# Designing a minibinder against MecI

The starting design is a 64-residue minibinder with three helices, set against a largely helical surface of the methicillin resistance regulatory protein MecI from Tissierellales. Every complex described here is a computed model, and every binding outcome is a prediction drawn from it rather than a measurement.

Target sequence: MRLSNSELNVMEVIWNEKYINERNEIQALEVAKVLEKELGWKRNTTYTVLKKLIDKGAIERYYPNYTIKPLVSKEEIAITETERLIDGIFKGSAINYLSTFLSTKKLSSKDIEEIKKMLDKLDKA

Starting binder: SRDVELAVTEALMLANQLVAEGGPPTDEQLREAGERVARRVGNKMPLDDAISLVKIFVRALRNQ

The two are predicted to dock like this:
């Protein structure tokens, strides 16, 4: 599942323990209030993005109070985004993607050196 | 290099699949993934290196 930057902004609120209740729920109005305060979004913008997230199956709404639960975890989305970046980089240099992936995934300097050694050997074979 | 691109890509794809299955992958799952990576590059990459590459990517993906 691919999420836009606007959709991720909404999901960060819905995943945030600061705003959700013990049932992992938040009301749409609360999401809109947070995004208005933090990003200056009009409420209509938030509701439009919420509808897109429902249509994608990223969240589920409950009546009558427009209560929202996430259907996908932050970890699941991160894995999906990594897969899409890999697909995009097949058209370019995998080395550039590997550099970006390593800097965002917090690999240790030991891991990076080990990968470079393995890839250098392969390149010489 | 094409071989480097193929190895990295296959290892990342397989690591994502292993993480999506849940739980830590077994040694057998890691060996099978390493074998696929090695075959992807005509066995120019030693099996131990291919397994290590998959392991590093699995660890990175699980730790985010």
């Amino acid at each position: 599942m691919r999420l836009s930057n606007s959709e991720l902004n909404v999901m960060e609120v819905i995943w945030n323990e600061k705003y959700i209740n013990e049932r992992n729920e938040i009301q749409a109005l609360e999401v809109a209030k947070v995004l208005e305060k933090e990003l200056g979004w009009k409420r209509n913008t938030t509701y439009t993005v919420l509808k897109k997230l429902i249509d994608k199956g990223a969240i589920e709404r409950y009546y009558p109070n427009y209560t929202i639960k996430p259907l996908v975890s932050k970890e699941e989305i991160a894995i999906t985004e990594t897969e899409r970046l890999i697909d995009g980089i097949f058209k370019g240099s995998a080395i550039n993607y590997l550099s970006t992936f390593l800097s965002t995934k917090k690999l240790s300097s030991k891991d990076i050196e080990e990968i470079k050694k393995m890839l250098d050997k392969l390149d010489k074979a | 290099s094409r071989d480097v691109e193929l190895a990295v890509t296959e290892a990342l794809m397989l690591a994502n699949q292993l993480v999506a299955e849940g739980g830590p992958p077994t040694d057998e799952q890691l060996r099978e993934a390493g074998e696929r990576v090695a075959r992807r590059v005509g066995n120019k990459m030693p099996l131990d290196d291919a397994i290590s590459l998959v392991k590093i990517f699995v660890r990175a993906l699980r730790n985010q």

On binder helix 1, D3, V4 and V8 cover target L119, L122 and D123, while L12 meets target I86. On helix 3, S52, L53 and I56 lie along the stretch containing target I115 and M118, and A60 and L61 reach target L107 and F101. Binder D49 and R59 form salt bridges with target K121 and D111.

1. With E5D and T9I, computed binding goes down. In the starting design these helix 1 residues only graze target S93 and I86, respectively. The mutant cannot be placed reliably, so its contacts offer no explanation, and the starting design remains the running best.

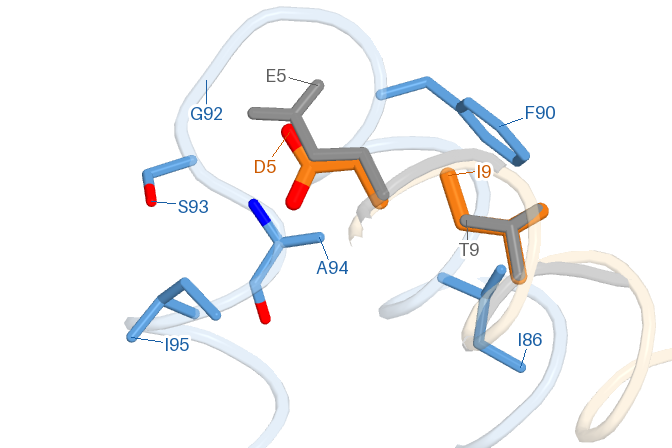
E5D and T9I, overlaid on the earlier pose near target I86 and S93, with old side chains in gray, new ones in orange and target residues in blue. Throughout, dashed lines are the polar contacts of just the one model drawn; the text goes by what most predictions agree on, which may be fewer bonds.

2. With Q17A and E21K, predicted affinity is higher. Neither helix 1 position had a stable contact before; now A17 rests against target E75 and I79, and K21 also meets E75. A smaller side chain may allow a closer approach, and lysine should suit an acidic neighbour, though their contributions cannot be separated. Binder E5 also gains hydrogen bonds to the backbone of target A94 and I95. Both replacements are carried forward.

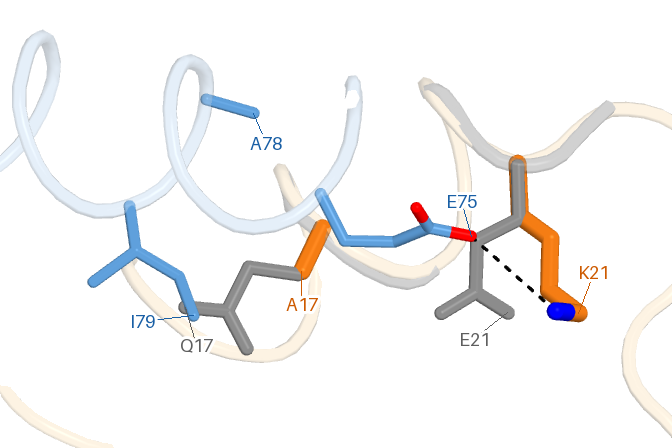
Q17A and E21K beside target E75, A78 and I79, with the old binder overlaid on the new pose.

3. T9Y and N16H leave computed binding essentially unchanged. On helix 1, Y9 lies against target E83, I86 and A94, where threonine made only glancing contact. H16 still touches target T82 but trades asparagine's hydrogen bond there for one to target Y97. The added contacts bring no clear predicted benefit, so the running best stays as it is.

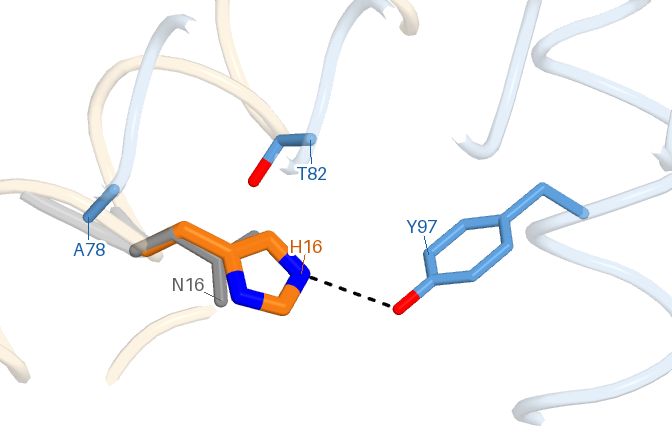
N16H with target A78, T82 and Y97.

4. After L12F, the modelled interface deteriorates. This helix 1 leucine sits against target Y97, whereas phenylalanine reaches target L98 and F101. Meanwhile binder E5 loses its backbone hydrogen bonds and binder V4 loses target I95. The ring suits a hydrophobic surface, but its bulk probably disturbs the seating of the helix. Leucine stays.

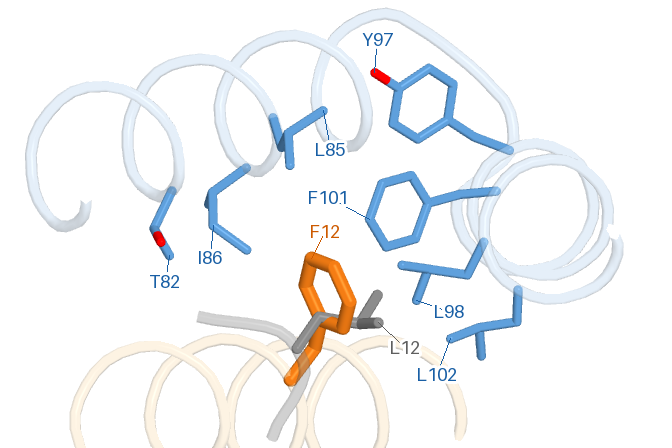
L12F among target I86, Y97, L98 and F101.

5. S1L and A17M send computed binding sharply down. In the running best, the terminal S1 hydrogen-bonds to target D123, and A17 fits against target E75 and I79. Leucine lacks serine's hydroxyl and methionine may crowd alanine's site, but without a dependable pose either explanation is conjecture. Neither replacement is kept.

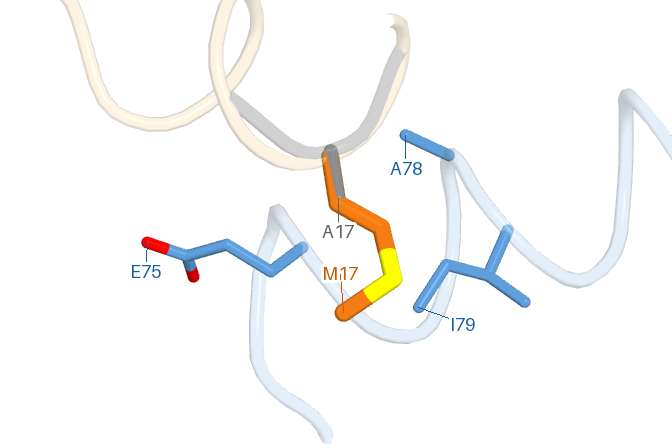
A17M, overlaid on the earlier pose, near target E75, A78 and I79.

6. Predicted affinity is lower with E5L, K21E and K44R. L5 gives up the hydrogen bonds to the backbone of target A94 and I95 and, as the binder shifts, settles against target T82, I86 and Y97. E21 loses target E75, plausibly through charge repulsion, while loop residue 44 stays peripheral. The new contacts apparently fail to make up for the old ones, and the mutant is dropped.

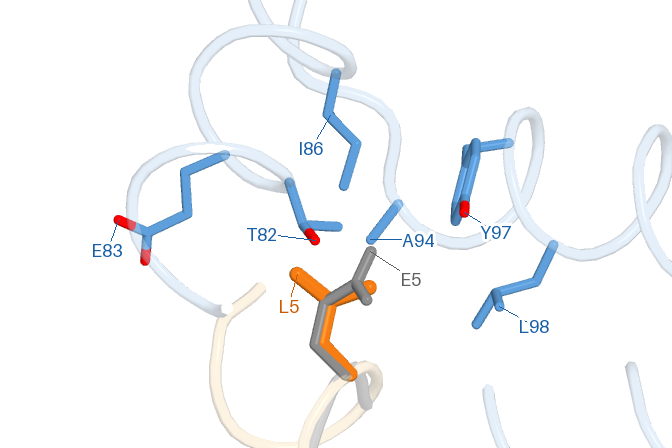
E5L near target T82, I86, A94 and Y97, with the old binder overlaid on the new pose.

7. For V4H with S52N, computed binding goes down. H4 hydrogen-bonds to target D123 and the backbone of L119, but loses valine's contact with target I95. On helix 3, N52 only brushes target M118, which serine rested against. Binder S1 and E5 lose their hydrogen bonds too, so the new polar contacts seem to come at the expense of existing ones. The running best is retained.

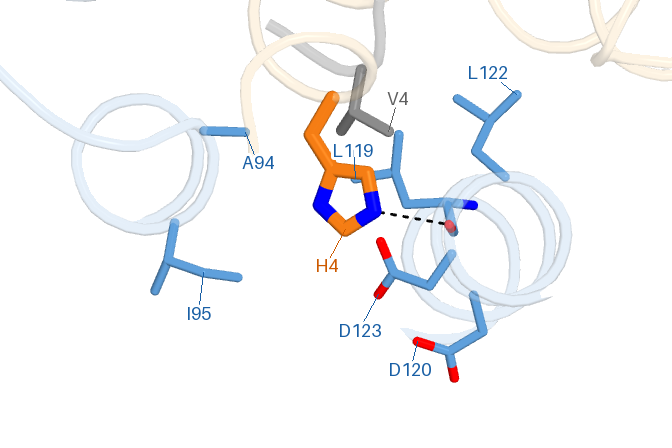
V4H with target I95, L119, L122 and D123.

8. S52T makes the modelled interface deteriorate. Both side chains touch target M118, so the local contacts do not explain the result. Over on helix 1, binder E5 loses its hold on target A94 and I95, suggesting that the branched threonine may alter how the whole binder sits. Serine stays.

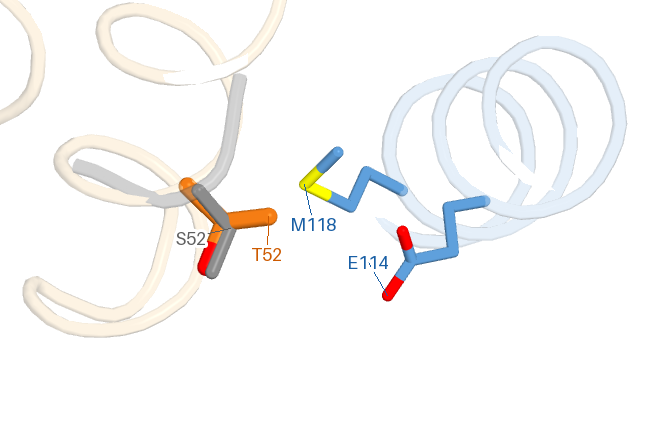
S52T beside target E114 and M118.

9. With V8I and F57S, predicted affinity is far lower. V8 on helix 1 nestles among target A94, L98 and L119, and F57 on helix 3 also meets L98. The mutant has no trustworthy pose and is set aside. Crowding at position 8, loss of hydrophobic bulk at 57, or both could be responsible.

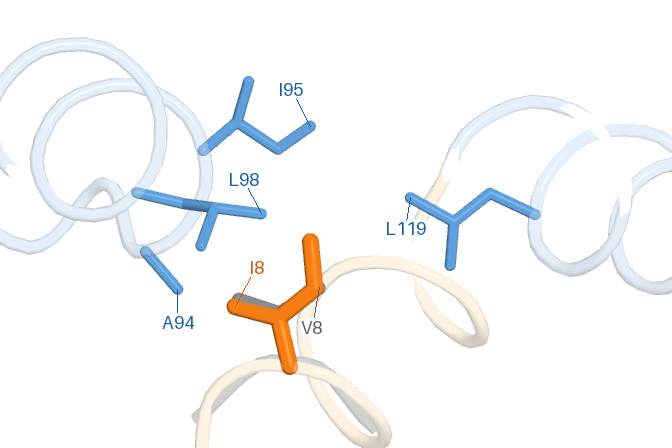
V8I among target A94, I95, L98 and L119.

10. With T9Y, N16H and F57L, the modelled interface improves. Y9 again covers target E83, I86 and A94, and H16 hydrogen-bonds to target Y97. Position 57 switches from target L98 to F101, while binder L12 gains target A94 and F101. Only F57L distinguishes this from mutant 3, so it makes the difference in this background, perhaps because a smaller, still hydrophobic side chain fits more easily. All three replacements join the running best.

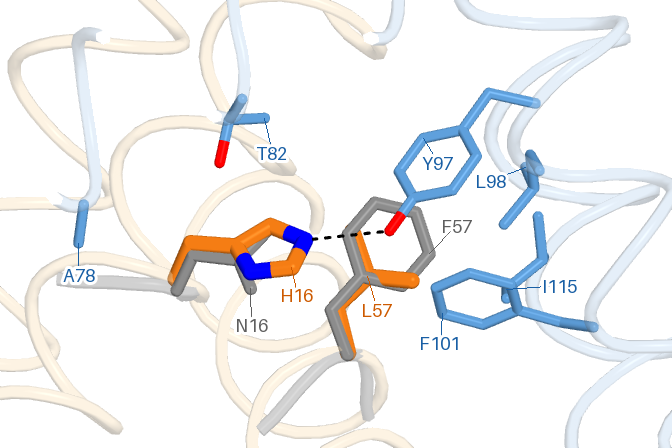
N16H and F57L with target T82, Y97, L98 and F101.

11. Y9T, A17Q and K21E restore starting residues, and computed binding goes down steeply. T9 barely reaches the surface that tyrosine covered, and Q17 keeps target E75 but loses I79. The salt bridge from K21 to target E75 gives way to two neighbouring negative charges. Lost packing and repulsion may both contribute, and none of the reversions is kept.

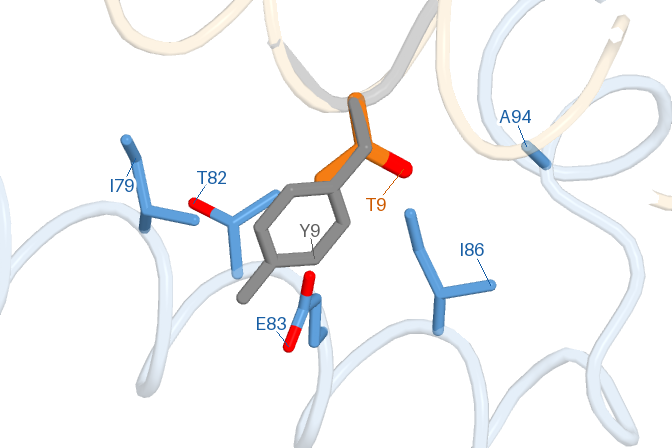
Y9T near target E83, I86 and A94, with the old binder overlaid on the new pose.

12. A60N gives lower predicted affinity. Near the end of helix 3, alanine tucks against target F101, K106 and L107. Of these, asparagine keeps only L107, adding a hydrogen bond to target D111, while binder L12 loses target A94 and F101. The new bond seems a poor exchange for that packing, so alanine remains.

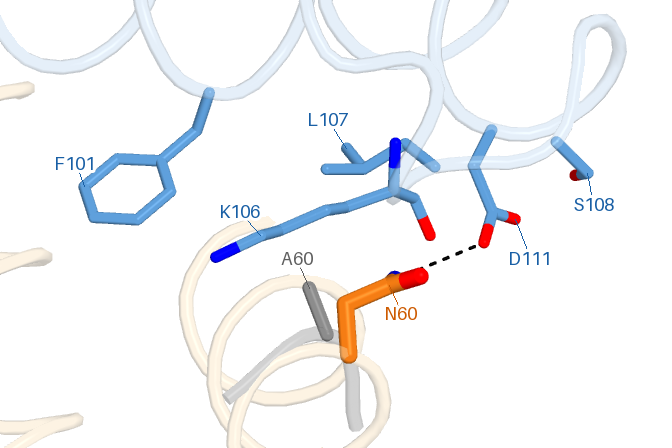
A60N with target F101, K106, L107 and D111.

13. Under Y9R, L57N and L61N, the modelled interface deteriorates. R9 leaves target E83 and A94 but keeps I86, forms a salt bridge with D87 and hydrogen-bonds to the backbone of G92. N57 scarcely reaches target F101, although N61 maintains contact with it. Placing polar amides by that ring may cost more than arginine offers, but the effects are not isolated. The running best stands.

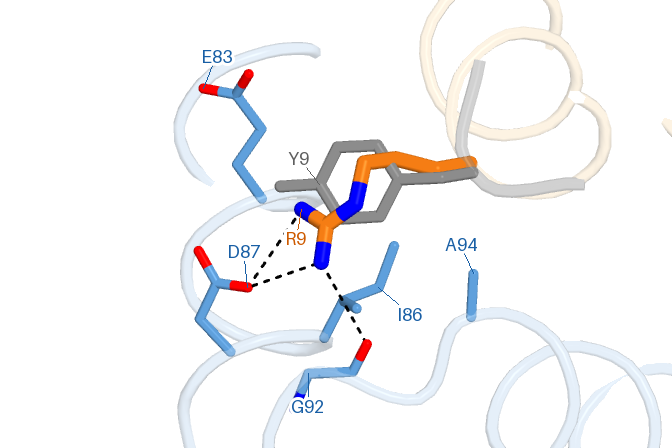
Y9R with target E83, I86, D87 and G92.

14. M13K gives higher predicted affinity. Lysine preserves this helix 1 methionine's contacts with target I79, T82 and E83 and adds a salt bridge to E83. Its hydrocarbon stem probably does methionine's job while its charged tip complements the acid. Binder Y9 also gains a hydrogen bond to target D87, and binder L12 exchanges target F101 for I86. The replacement is carried forward.

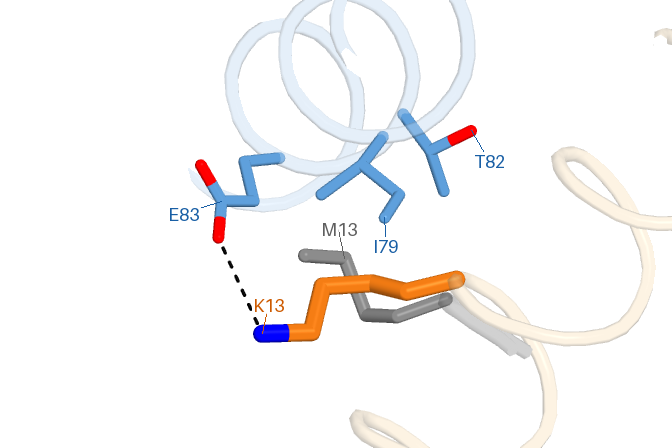
M13K beside target I79, T82 and E83.

15. With L53Q, computed binding goes down by a large margin. This helix 3 leucine spans target I115 and M118, whereas glutamine holds only M118. Binder E5 also loses a hydrogen bond to target S93. A polar amide is likely a poor match for this hydrophobic patch, and leucine is retained.

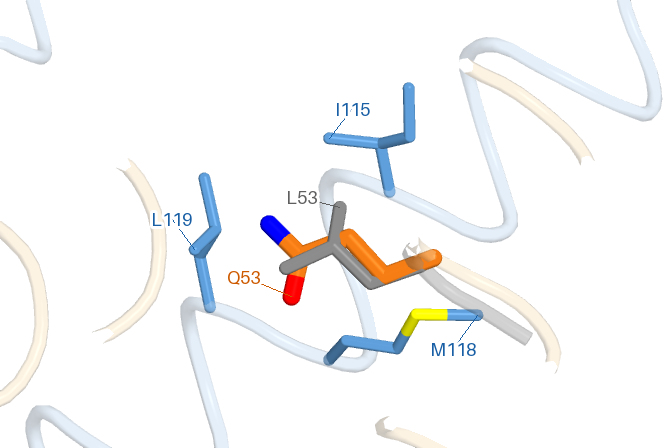
L53Q with target I115, M118 and L119.

16. V4E lowers predicted affinity. Glutamate keeps target L119 and D123 but loses valine's contacts with target I95 and L122. It also brings a negative charge close to target D120 and D123, so repulsion probably compounds the poorer packing. Valine stays.

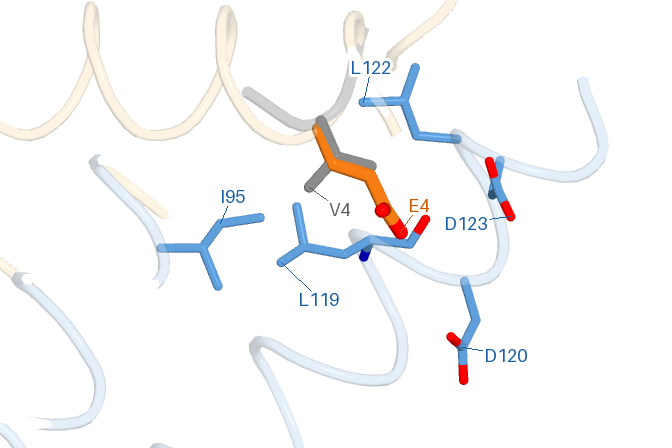
V4E among target I95, L119, D120, L122 and D123.

17. With E5G, A20N and A60F, the modelled interface deteriorates severely. In the running best, E5 hydrogen-bonds to target S93, A94 and I95, A20 on helix 1 skims target K74 and A78, and A60 fits against target F101 and L107. Glycine removes the bonding side chain and may loosen the helix, while the larger residues may crowd their sites. No reliable pose is available to distinguish these possibilities, and the mutant is discarded.

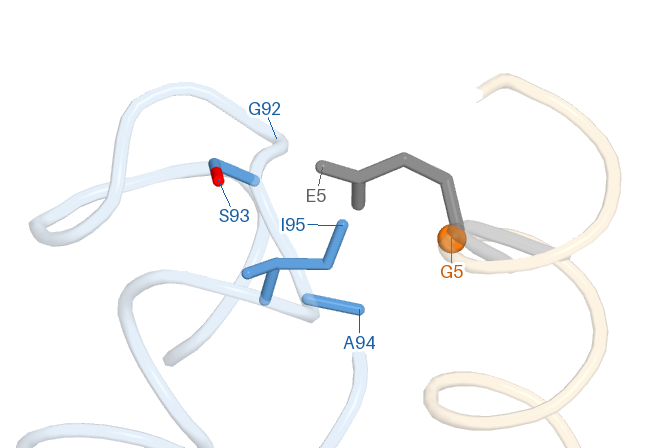
E5G, overlaid on the earlier pose, near target G92, S93, A94 and I95.

The best design overall is mutant 14, whose predicted affinity is far higher than that of the starting design. It carries T9Y, M13K, N16H, Q17A, E21K and F57L.

Final binder: SRDVELAVYEALKLAHALVAKGGPPTDEQLREAGERVARRVGNKMPLDDAISLVKILVRALRNQ

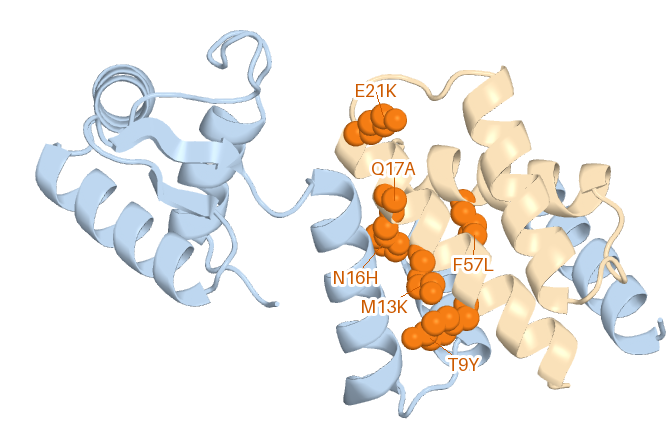
The final complex, with the target in pale blue, the binder in pale orange and side chains that differ from the start as orange spheres.

Against MecI, the predictions favor a hydrophobic centre built from modestly sized side chains. Binder V4, V8 and L12 cover target I86, A94, I95, Y97, L98, L119 and L122. On helix 3, they favor leucine at 53 against target I115 and M118, leucine at 57 against target F101, and a small alanine at 60. Binder L61 also lies on F101, and serine is preferred to threonine at 52.

Around that centre, the models favor complementary polar groups: glutamate at binder position 5 for target S93 and the adjoining backbone, and lysines at 13 and 21 facing target E83 and E75. The evidence for K13 is direct, whereas K21 shares its gain with the small A17. Binder Y9 and H16 add packing and hydrogen bonds but show no predicted benefit as a pair alone. The salt bridges from binder D49 and R59 remain in the final design, untested by replacement.

The predictions argue against acids facing the target's acidic patches, extra bulk at binder position 12, polar amides at 53 or 60, and changes that dislodge binder E5. A new hydrogen bond or salt bridge looks most promising when the existing packing survives alongside it.